A binder at this site has to cover exposed leucine and isoleucine side chains while accommodating the charged and polar groups around them, which give up water at a cost. The target is a rhodanese domain-containing protein from Sphingobacteriales, and the binder is a nanobody. Every structure and binding effect described here is computed, not measured.

Target sequence: MKTIVVDVRTTDEFNLDGHAEGSVNYPLDKIENYIDSLRQFDKVILVCRSGNRANIARSILLQAGISNIENQGAWQNVSMN

Starting nanobody: QLQLVESGGGLVQAGGSLRLSCTASGSAILMGWFRQGPGKEREFVASIFVSSGSTYYADSVKGRFTISRDNAKNTLYLQMNSLKSEDTAVYYCAALTPEGSGYDGFHWGKGTRVTVSS

Folding the sequences together gives this model.
């Protein structure tokens, strides 16, 4: 099972405020550029500061046909099982 | 600094329509609508990317609501059709700017109240 954790915060937030280990930074305003690469994963976990940006990202990915998505809210709360 | 002013809320009967407006004082990358119903957390409704015009919707409103934008007026719209009692909420305009400095990355309006009666 191939899982990716995507942090949709800005690059500055990701690099300066900290991020979950192993997560990648695809900022919300650029997330459409990563749709094709995200198709290769069995599960996509979305995080941001509070969950609001991640909800928009979830809608973008769902509309593109990516179905196994979980919004885990704040990046500090991320869980990989 | 970025100011967002919503309008167009009101009382409407189920099955009816309303159009919300949000005028922005500056530039945004993405604009959208969230709503908060009585006793509920704020939830995503719809968004539009300013440059591409791409639109995205929550499942609960897809097919009933249409988000659009008038670039010349710097105004965001939400056309709400086939309204249900579950749509009763305060609707908030939100904008993501390149600076990303608002609450959780968004600048927020004060909200406009929509009440759907049966």
């Amino acid at each position: 099972m191939k899982t990716i954790v995507v942090d949709v915060r800005t690059t500055d937030e990701f690099n300066l405020d900290g991020h979950a280990e192993g997560s990648v930074n695809y900022p919300l305003d650029k997330i459409e550029n990563y749709i094709d690469s995200l198709r290769q994963f069995d599960k996509v976990i979305l995080v941001c500061r509070s969950g609001n940006r991640a909800n928009i990202a979830r809608s973008i990915l769902l509309q593109a046909g990516i179905s196994n998505i979980e919004n885990q809210g704040a990046w500090q709360n991320v869980s990989m099982n | 600094q970025l100011q967002l002013v919503e309008s167009g809320g009101g009382l409407v009967q189920a099955g009816g329509s309303l159009r919300l407006s949000c005028t922005a004082s500056g530039s945004a990358i993405l604009m959208g609508w969230f709503r908060q119903g009585p006793g509920k957390e704020r939830e995503f409704v719809a968004s539009i990317f300013v440059s591409s015009g791409s639109t995205y919707y929550a499942d609960s409103v897809k097919g009933r609501f249409t988000i659009s934008r008038d670039n010349a007026k710097n105004t965001l719209y939400l056309q709400m059709n086939s309204l249900k009692s579950e749509d009763t909420a305060v609707y908030y305009c939100a904008a993501l700017t390149p600076e990303g400095s608002g609450y959780d990355g968004f600048h927020w309006g004060k909200g406009t109240r929509v009440t759907v009666s049966s």

Numbering runs sequentially along each chain, without an antibody scheme. Each round mutates the parent, meaning the best design so far.

Round 1 pairs Y56M with D104W. Binder Tyr56 hydrogen-bonds to target Glu32 and lies against Ser59, Ile60 and Gln63; binder Asp104 hydrogen-bonds to target Ser50 and Asn52, with a backbone bond to Arg53. With these mutations, the binder is predicted to hold far less firmly. No reliable pose emerges, perhaps because both sets of side-chain hydrogen bonds are removed.

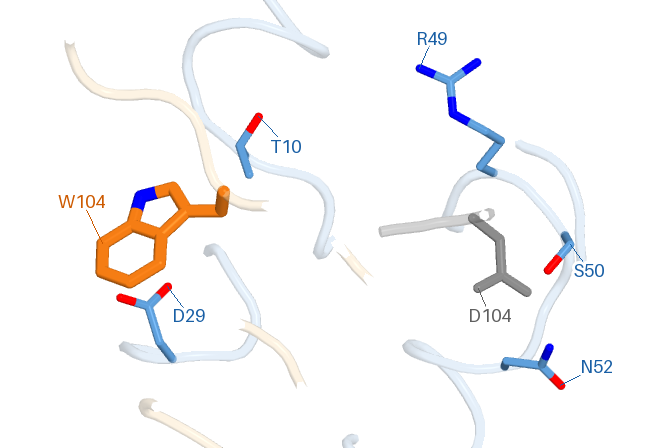
D104W, overlaid on the parent's pose near target Ser50 and Asn52, with the old side chain gray, the new one orange and target residues blue. The close-ups each come from a single predicted structure, whose polar contacts are dashed; the text goes by what most predictions agree on, which may be fewer bonds.

Round 2 tries Y56L and G105W, replacing that tyrosine and a glycine that grazes target Arg53. Against the parent, the variant ranks far lower for predicted binding. Its placement is uncertain, but leucine cannot hydrogen-bond to target Glu32, and tryptophan may crowd the binder's loop.

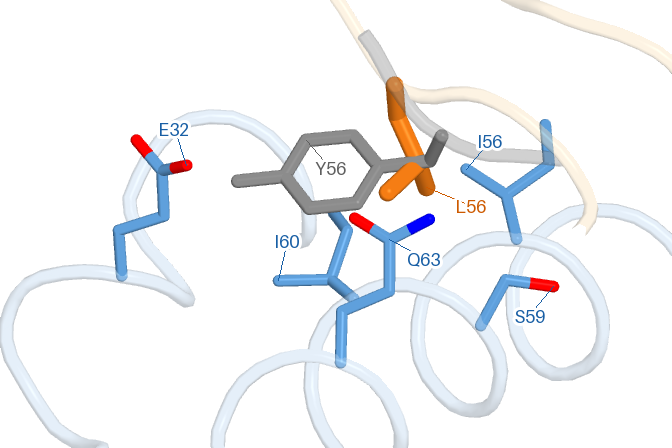
Y56L beside target Glu32, Ser59, Ile60 and Gln63.

Round 3 combines Y56K with S47D, at a serine resting on target Ile56. The modelled hold is far looser than the parent's. The new contacts are unresolved; burying aspartate against isoleucine would probably be costly, and lysine lacks tyrosine's flat packing face.

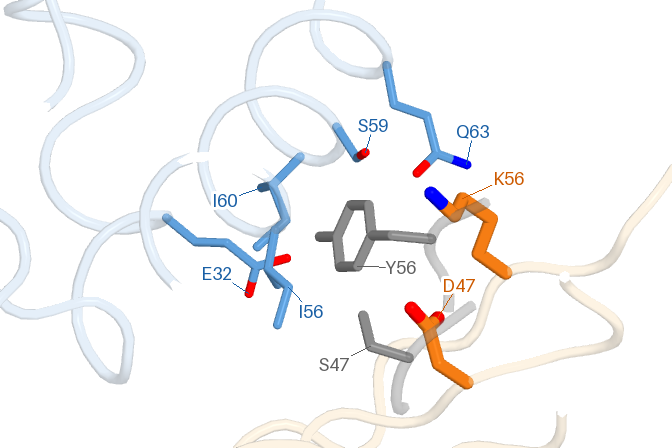
Y56K and S47D near target Glu32, Ile56 and Ile60.

Round 4 changes both hydrogen-bonding residues from round 1, through Y56E and D104L. Predicted affinity worsens sharply, and no dependable pose results. Glutamate may repel target Glu32, while leucine offers target Asn52 no polar partner.

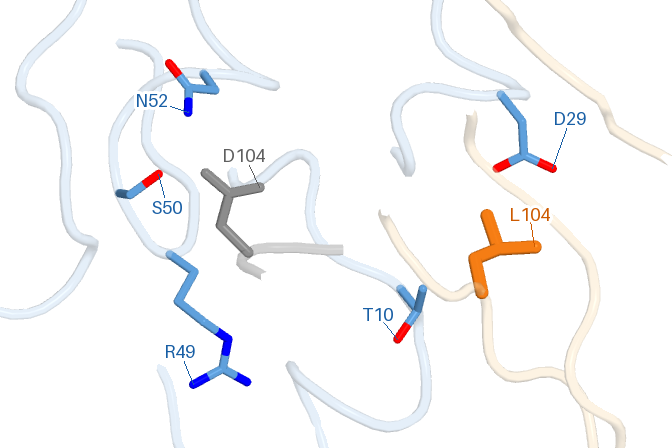
D104L, overlaid on the parent's pose near target Ser50 and Asn52.

Round 5 makes G105D and F106H; binder Phe106 sits against target Asn52, Arg53 and Ile56. The computed verdict is a greatly impaired binder, with no clear placement. Histidine may be too polar here, or the loop may need its glycine.

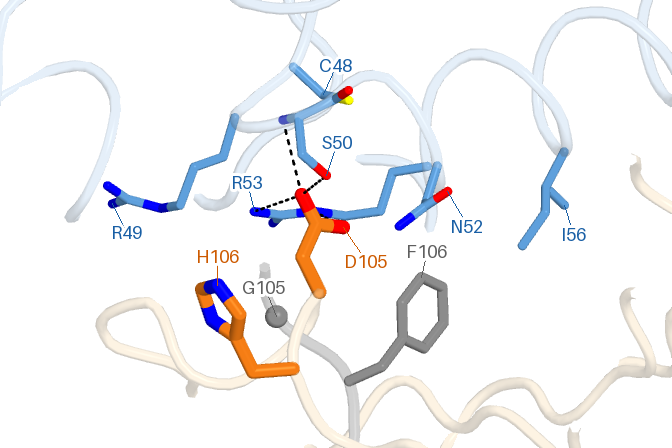
F106H and G105D near target Asn52, Arg53 and Ile56.

Round 6 joins G105V to L30F, at a leucine touching target Leu28 and Ile56. With this pair, the binder is expected to hold less firmly. The geometry is uncertain, though both mutations add bulk that may not fit.

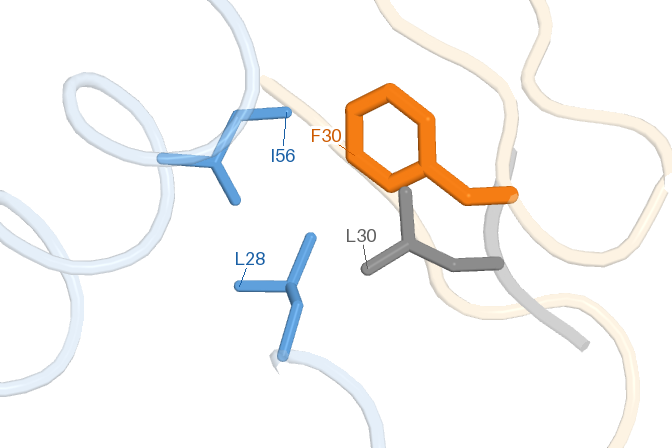
L30F beside target Leu28 and Ile56.

Round 7 tests L30I and S47G, both at residues touching target Ile56. The variant ranks about equally for predicted binding, so the parent stays. Binder Ile30 keeps only target Leu28, binder Gly47 has no steady contact, and binder Tyr103 now meets target Ser50. The lost packing seems either minor or compensated.

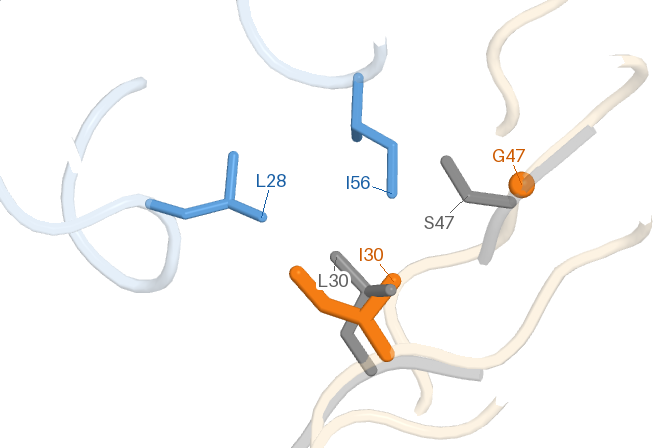
L30I and S47G beside target Leu28 and Ile56.

Round 8 brings F49P and F106R. Binder Phe49 covers target Asp29 and Ile60, while binder Phe106 lies along the target helix. The predicted hold is far looser, without a trustworthy pose. Proline may distort the backbone, and arginine may repel target Arg53.

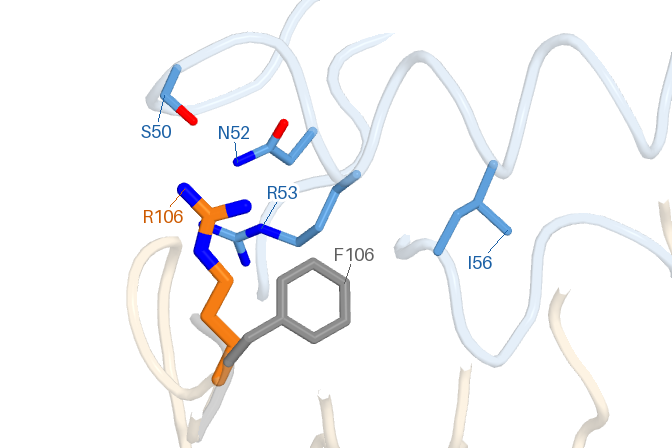
F106R, overlaid on the parent's pose near target Asn52, Arg53 and Ile56.

Round 9 pairs L30F with S54Y, at a serine that just reaches target Glu32. Predicted affinity worsens, and the contacts cannot be assigned. A second setback with phenylalanine at binder position 30 suggests limited room, although neither round isolates it.

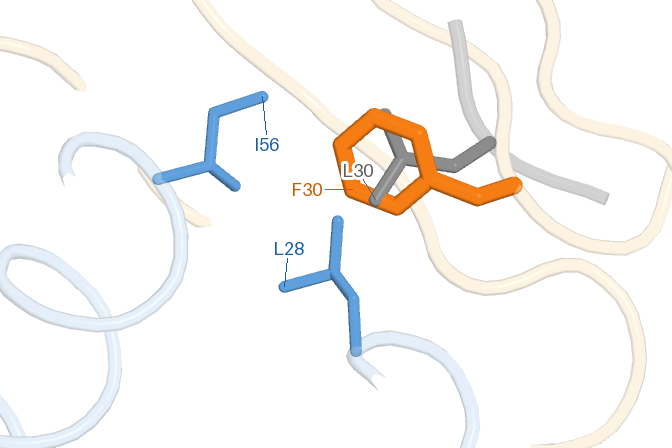
L30F near target Leu28 and Ile56.

Round 10 makes T55E and Y56V; binder Thr55, next to the tyrosine, has a backbone hydrogen bond to target Gln63. The prediction is an impaired binder. Binder Glu55 keeps that bond, but Val56 touches only target Ser59 and Ile60, and binder Leu30 loses target Leu28. Valine apparently preserves some packing but lacks tyrosine's reach and hydroxyl.

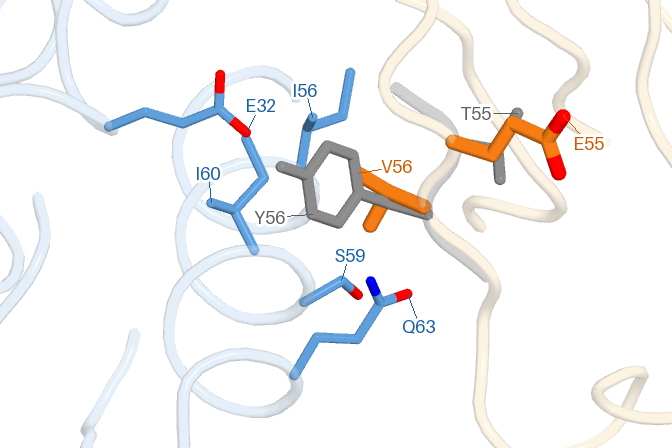
Y56V and T55E near target Glu32, Ser59, Ile60 and Gln63.

Round 11 combines F106Y with I29L, at an isoleucine lying against target Asp29. With both, the binder is modelled to hold less firmly. No pose is convincing; the added hydroxyl or the altered branching could disturb the fit.

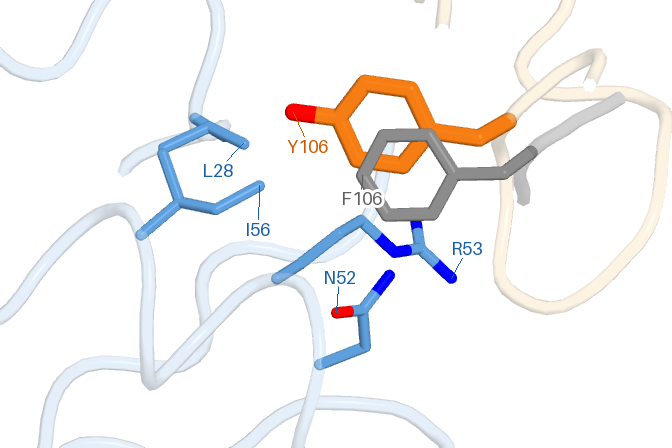
F106Y near target Asn52, Arg53 and Ile56.

Round 12 tries S51R and T97P, at residues with no steady target contact. Compared with the parent, the variant ranks lower for predicted binding. Its pose is unresolved, so contacts offer no explanation.

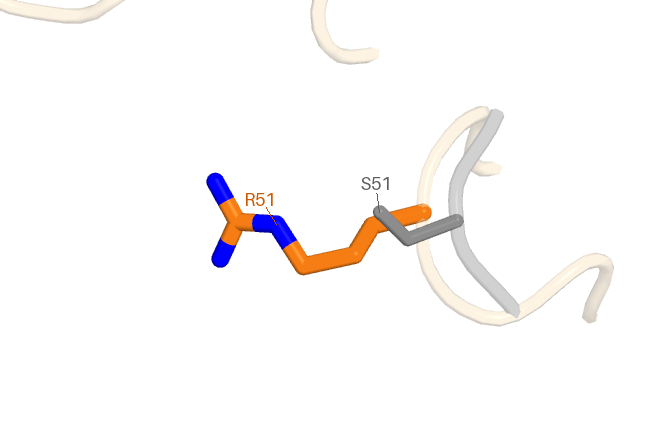
S51R, with no target residue close enough to draw.

Round 13 pairs S51R with G102S, at another residue without steady target contact. The predicted hold is firmer, and this variant becomes the parent. Neither new residue steadily touches the target, but binder Tyr57 gains a backbone hydrogen bond to target Ser59, and binder Tyr103 settles against target Arg49. The benefit may come indirectly through loop shape, and it suggests that proline was the problem in round 12.

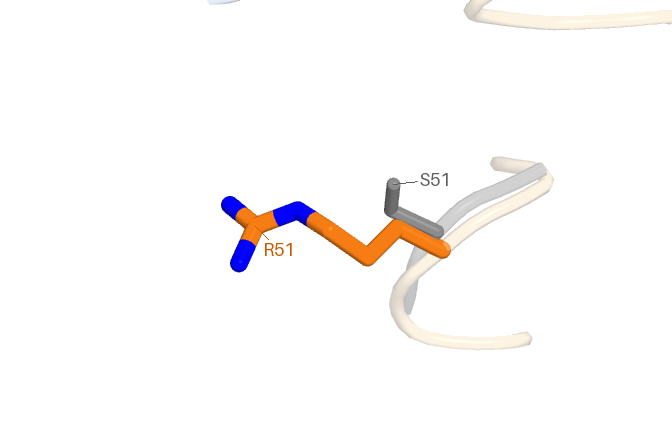
S51R, with no target residue within drawing range.

Round 14 makes T55H and L96E. Binder Thr55 has its backbone bond to target Gln63, and binder Leu96 now only brushes target Leu28 and Asp29. Predicted affinity falls steeply. His55 merely grazes target Gln63, Glu96 skims target Thr10, Leu28 and Arg53, and both contacts gained in round 13 vanish. A carboxylate probably sits poorly near the target's Leu28 and Asp29, though histidine may share the blame.

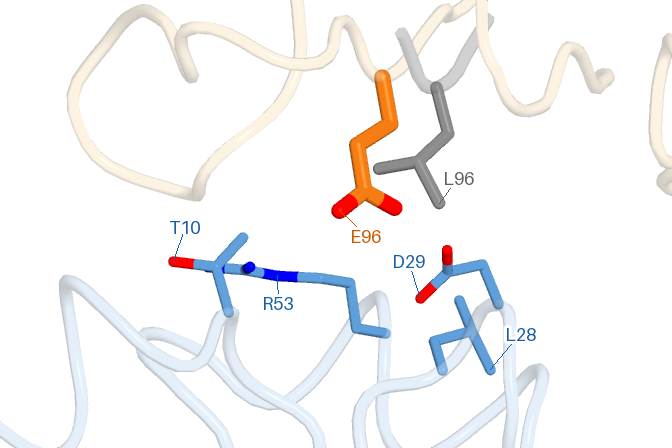
L96E near target Thr10, Leu28, Asp29 and Arg53.

Round 15 combines L30I, at the contact with target Leu28 and Ile56, and D104K, at the aspartate hydrogen-bonded to target Asn52 and Arg53. The computed verdict is a severely impaired binder that cannot be placed reliably. Since L30I was tolerated in round 7, the likelier cause is a positive charge near target Arg49 and Arg53.

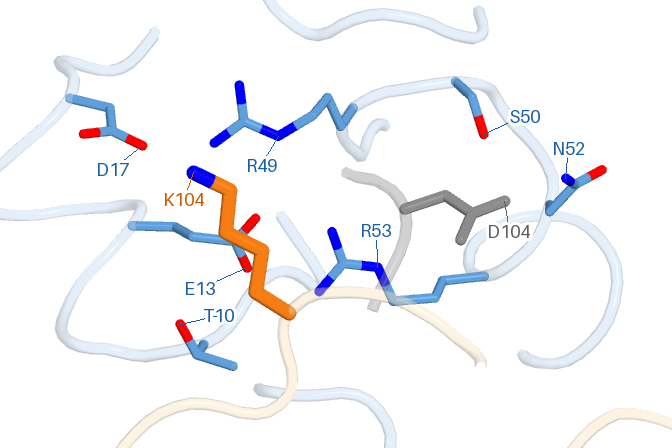
D104K, overlaid on the parent's pose near target Arg49, Asn52 and Arg53.

Round 16 tests S54T and G105S, at residues lightly touching target Glu32 and Arg53, respectively. With these, the binder is predicted to hold far less firmly, and its pose is uncertain. Glycine allows backbone angles that other residues resist, which could explain why such small additions cost so much.

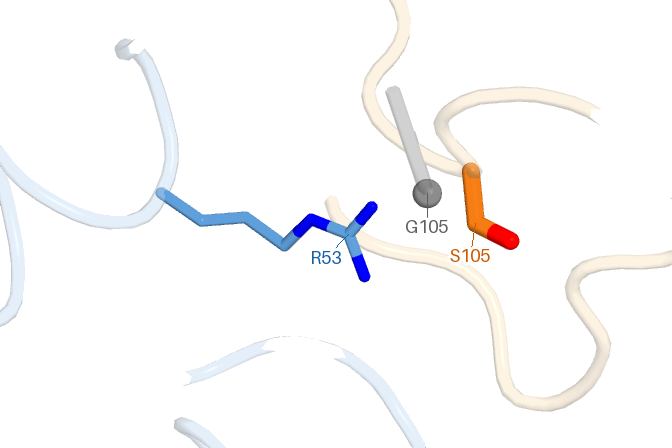
G105S beside target Arg53.

Round 17 brings L96D and Y103K. The leucine brushes target Leu28 and Asp29; the tyrosine rests on target Arg49 and shares a backbone hydrogen bond with it. The variant ranks far below the parent for predicted binding, with no dependable pose. Both mutations may bring like charges together.

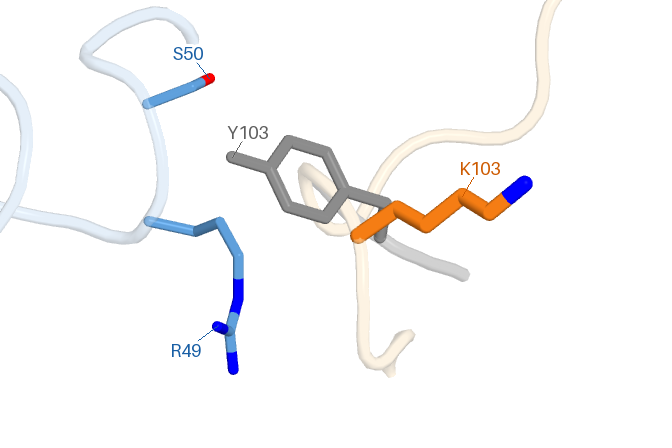
Y103K near target Arg49 and Ser50.

Round 18 tries Y103W and G105T, at the contacts with target Arg49 and Arg53. The modelled hold is looser. Binder Trp103 lies against target Asp17 instead, and Thr105 still grazes target Arg53. Binder Asp104 loses its bond to target Asn52, and binder Ser47 leaves target Ile56. Enlarging both neighbours of Asp104 may pull it out of position.

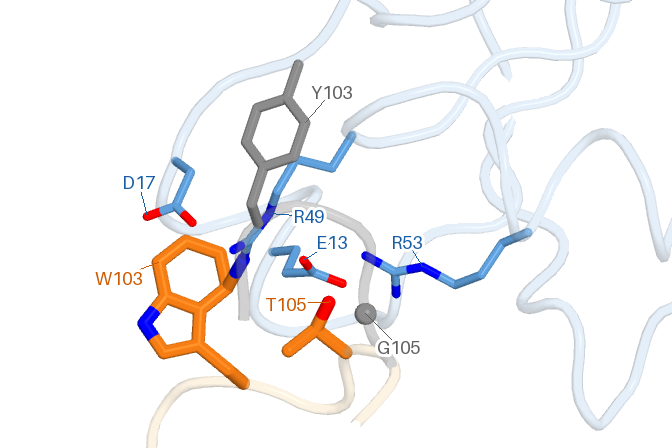
Y103W and G105T near target Asp17, Arg49 and Arg53, with the parent overlaid on the new pose.

Round 19 makes G100L and F106L. The glycine has no steady contact, while the phenylalanine covers target Asn52, Arg53 and Ile56. Predicted affinity improves greatly, and both mutations are kept. Binder Leu106 retains all three contacts, Leu100 brushes target Thr10, and binder Leu96 presses onto target Leu28 and Asp29. Binder Ser47 loses target Ile56, and binder Tyr57 loses its bond to target Ser59. A smaller hydrophobic side chain at 106 may let the loop seat more closely, but either mutation could be responsible.

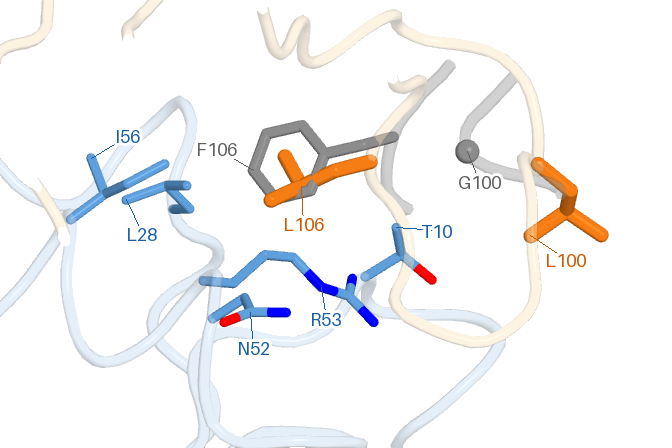
F106L and G100L near target Thr10, Asn52, Arg53 and Ile56.

The best design overall carries S51R, G100L, G102S and F106L. It is predicted to bind far better than the start, and its interface is modelled with confidence.

Final sequence: QLQLVESGGGLVQAGGSLRLSCTASGSAILMGWFRQGPGKEREFVASIFVRSGSTYYADSVKGRFTISRDNAKNTLYLQMNSLKSEDTAVYYCAALTPELSSYDGLHWGKGTRVTVSS

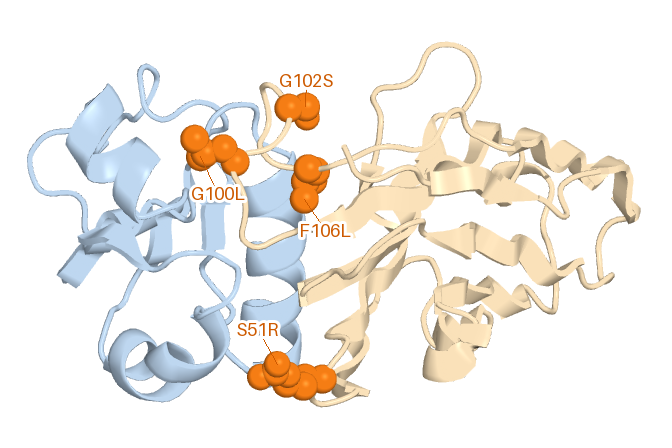
The final complex, with the target pale blue, the binder pale orange and the mutated side chains as orange spheres.

The predictions favor a hydrophobic centre edged with hydrogen bonds. Binder Leu30, Phe34, Phe44 and Leu106 surround target Ile56, while binder Phe49 and Leu96 cover target Ile60 and Leu28. At the edges, they favor tyrosine at binder position 56 to reach target Glu32, tyrosine at 103 against target Arg49, and aspartate at 104 for target Asn52, with glycine at 105. The binder pairs Arg51 with Ser102, and Leu100 with Leu106, are best kept together.

Because every round changes two residues, advice on single positions remains an inference. On the binder, the predictions argue against charge at 47, 56 or 96, lysine at 103 or 104, polar side chains at 106, phenylalanine at 30, proline at 49 or 97, and any side chain at 105.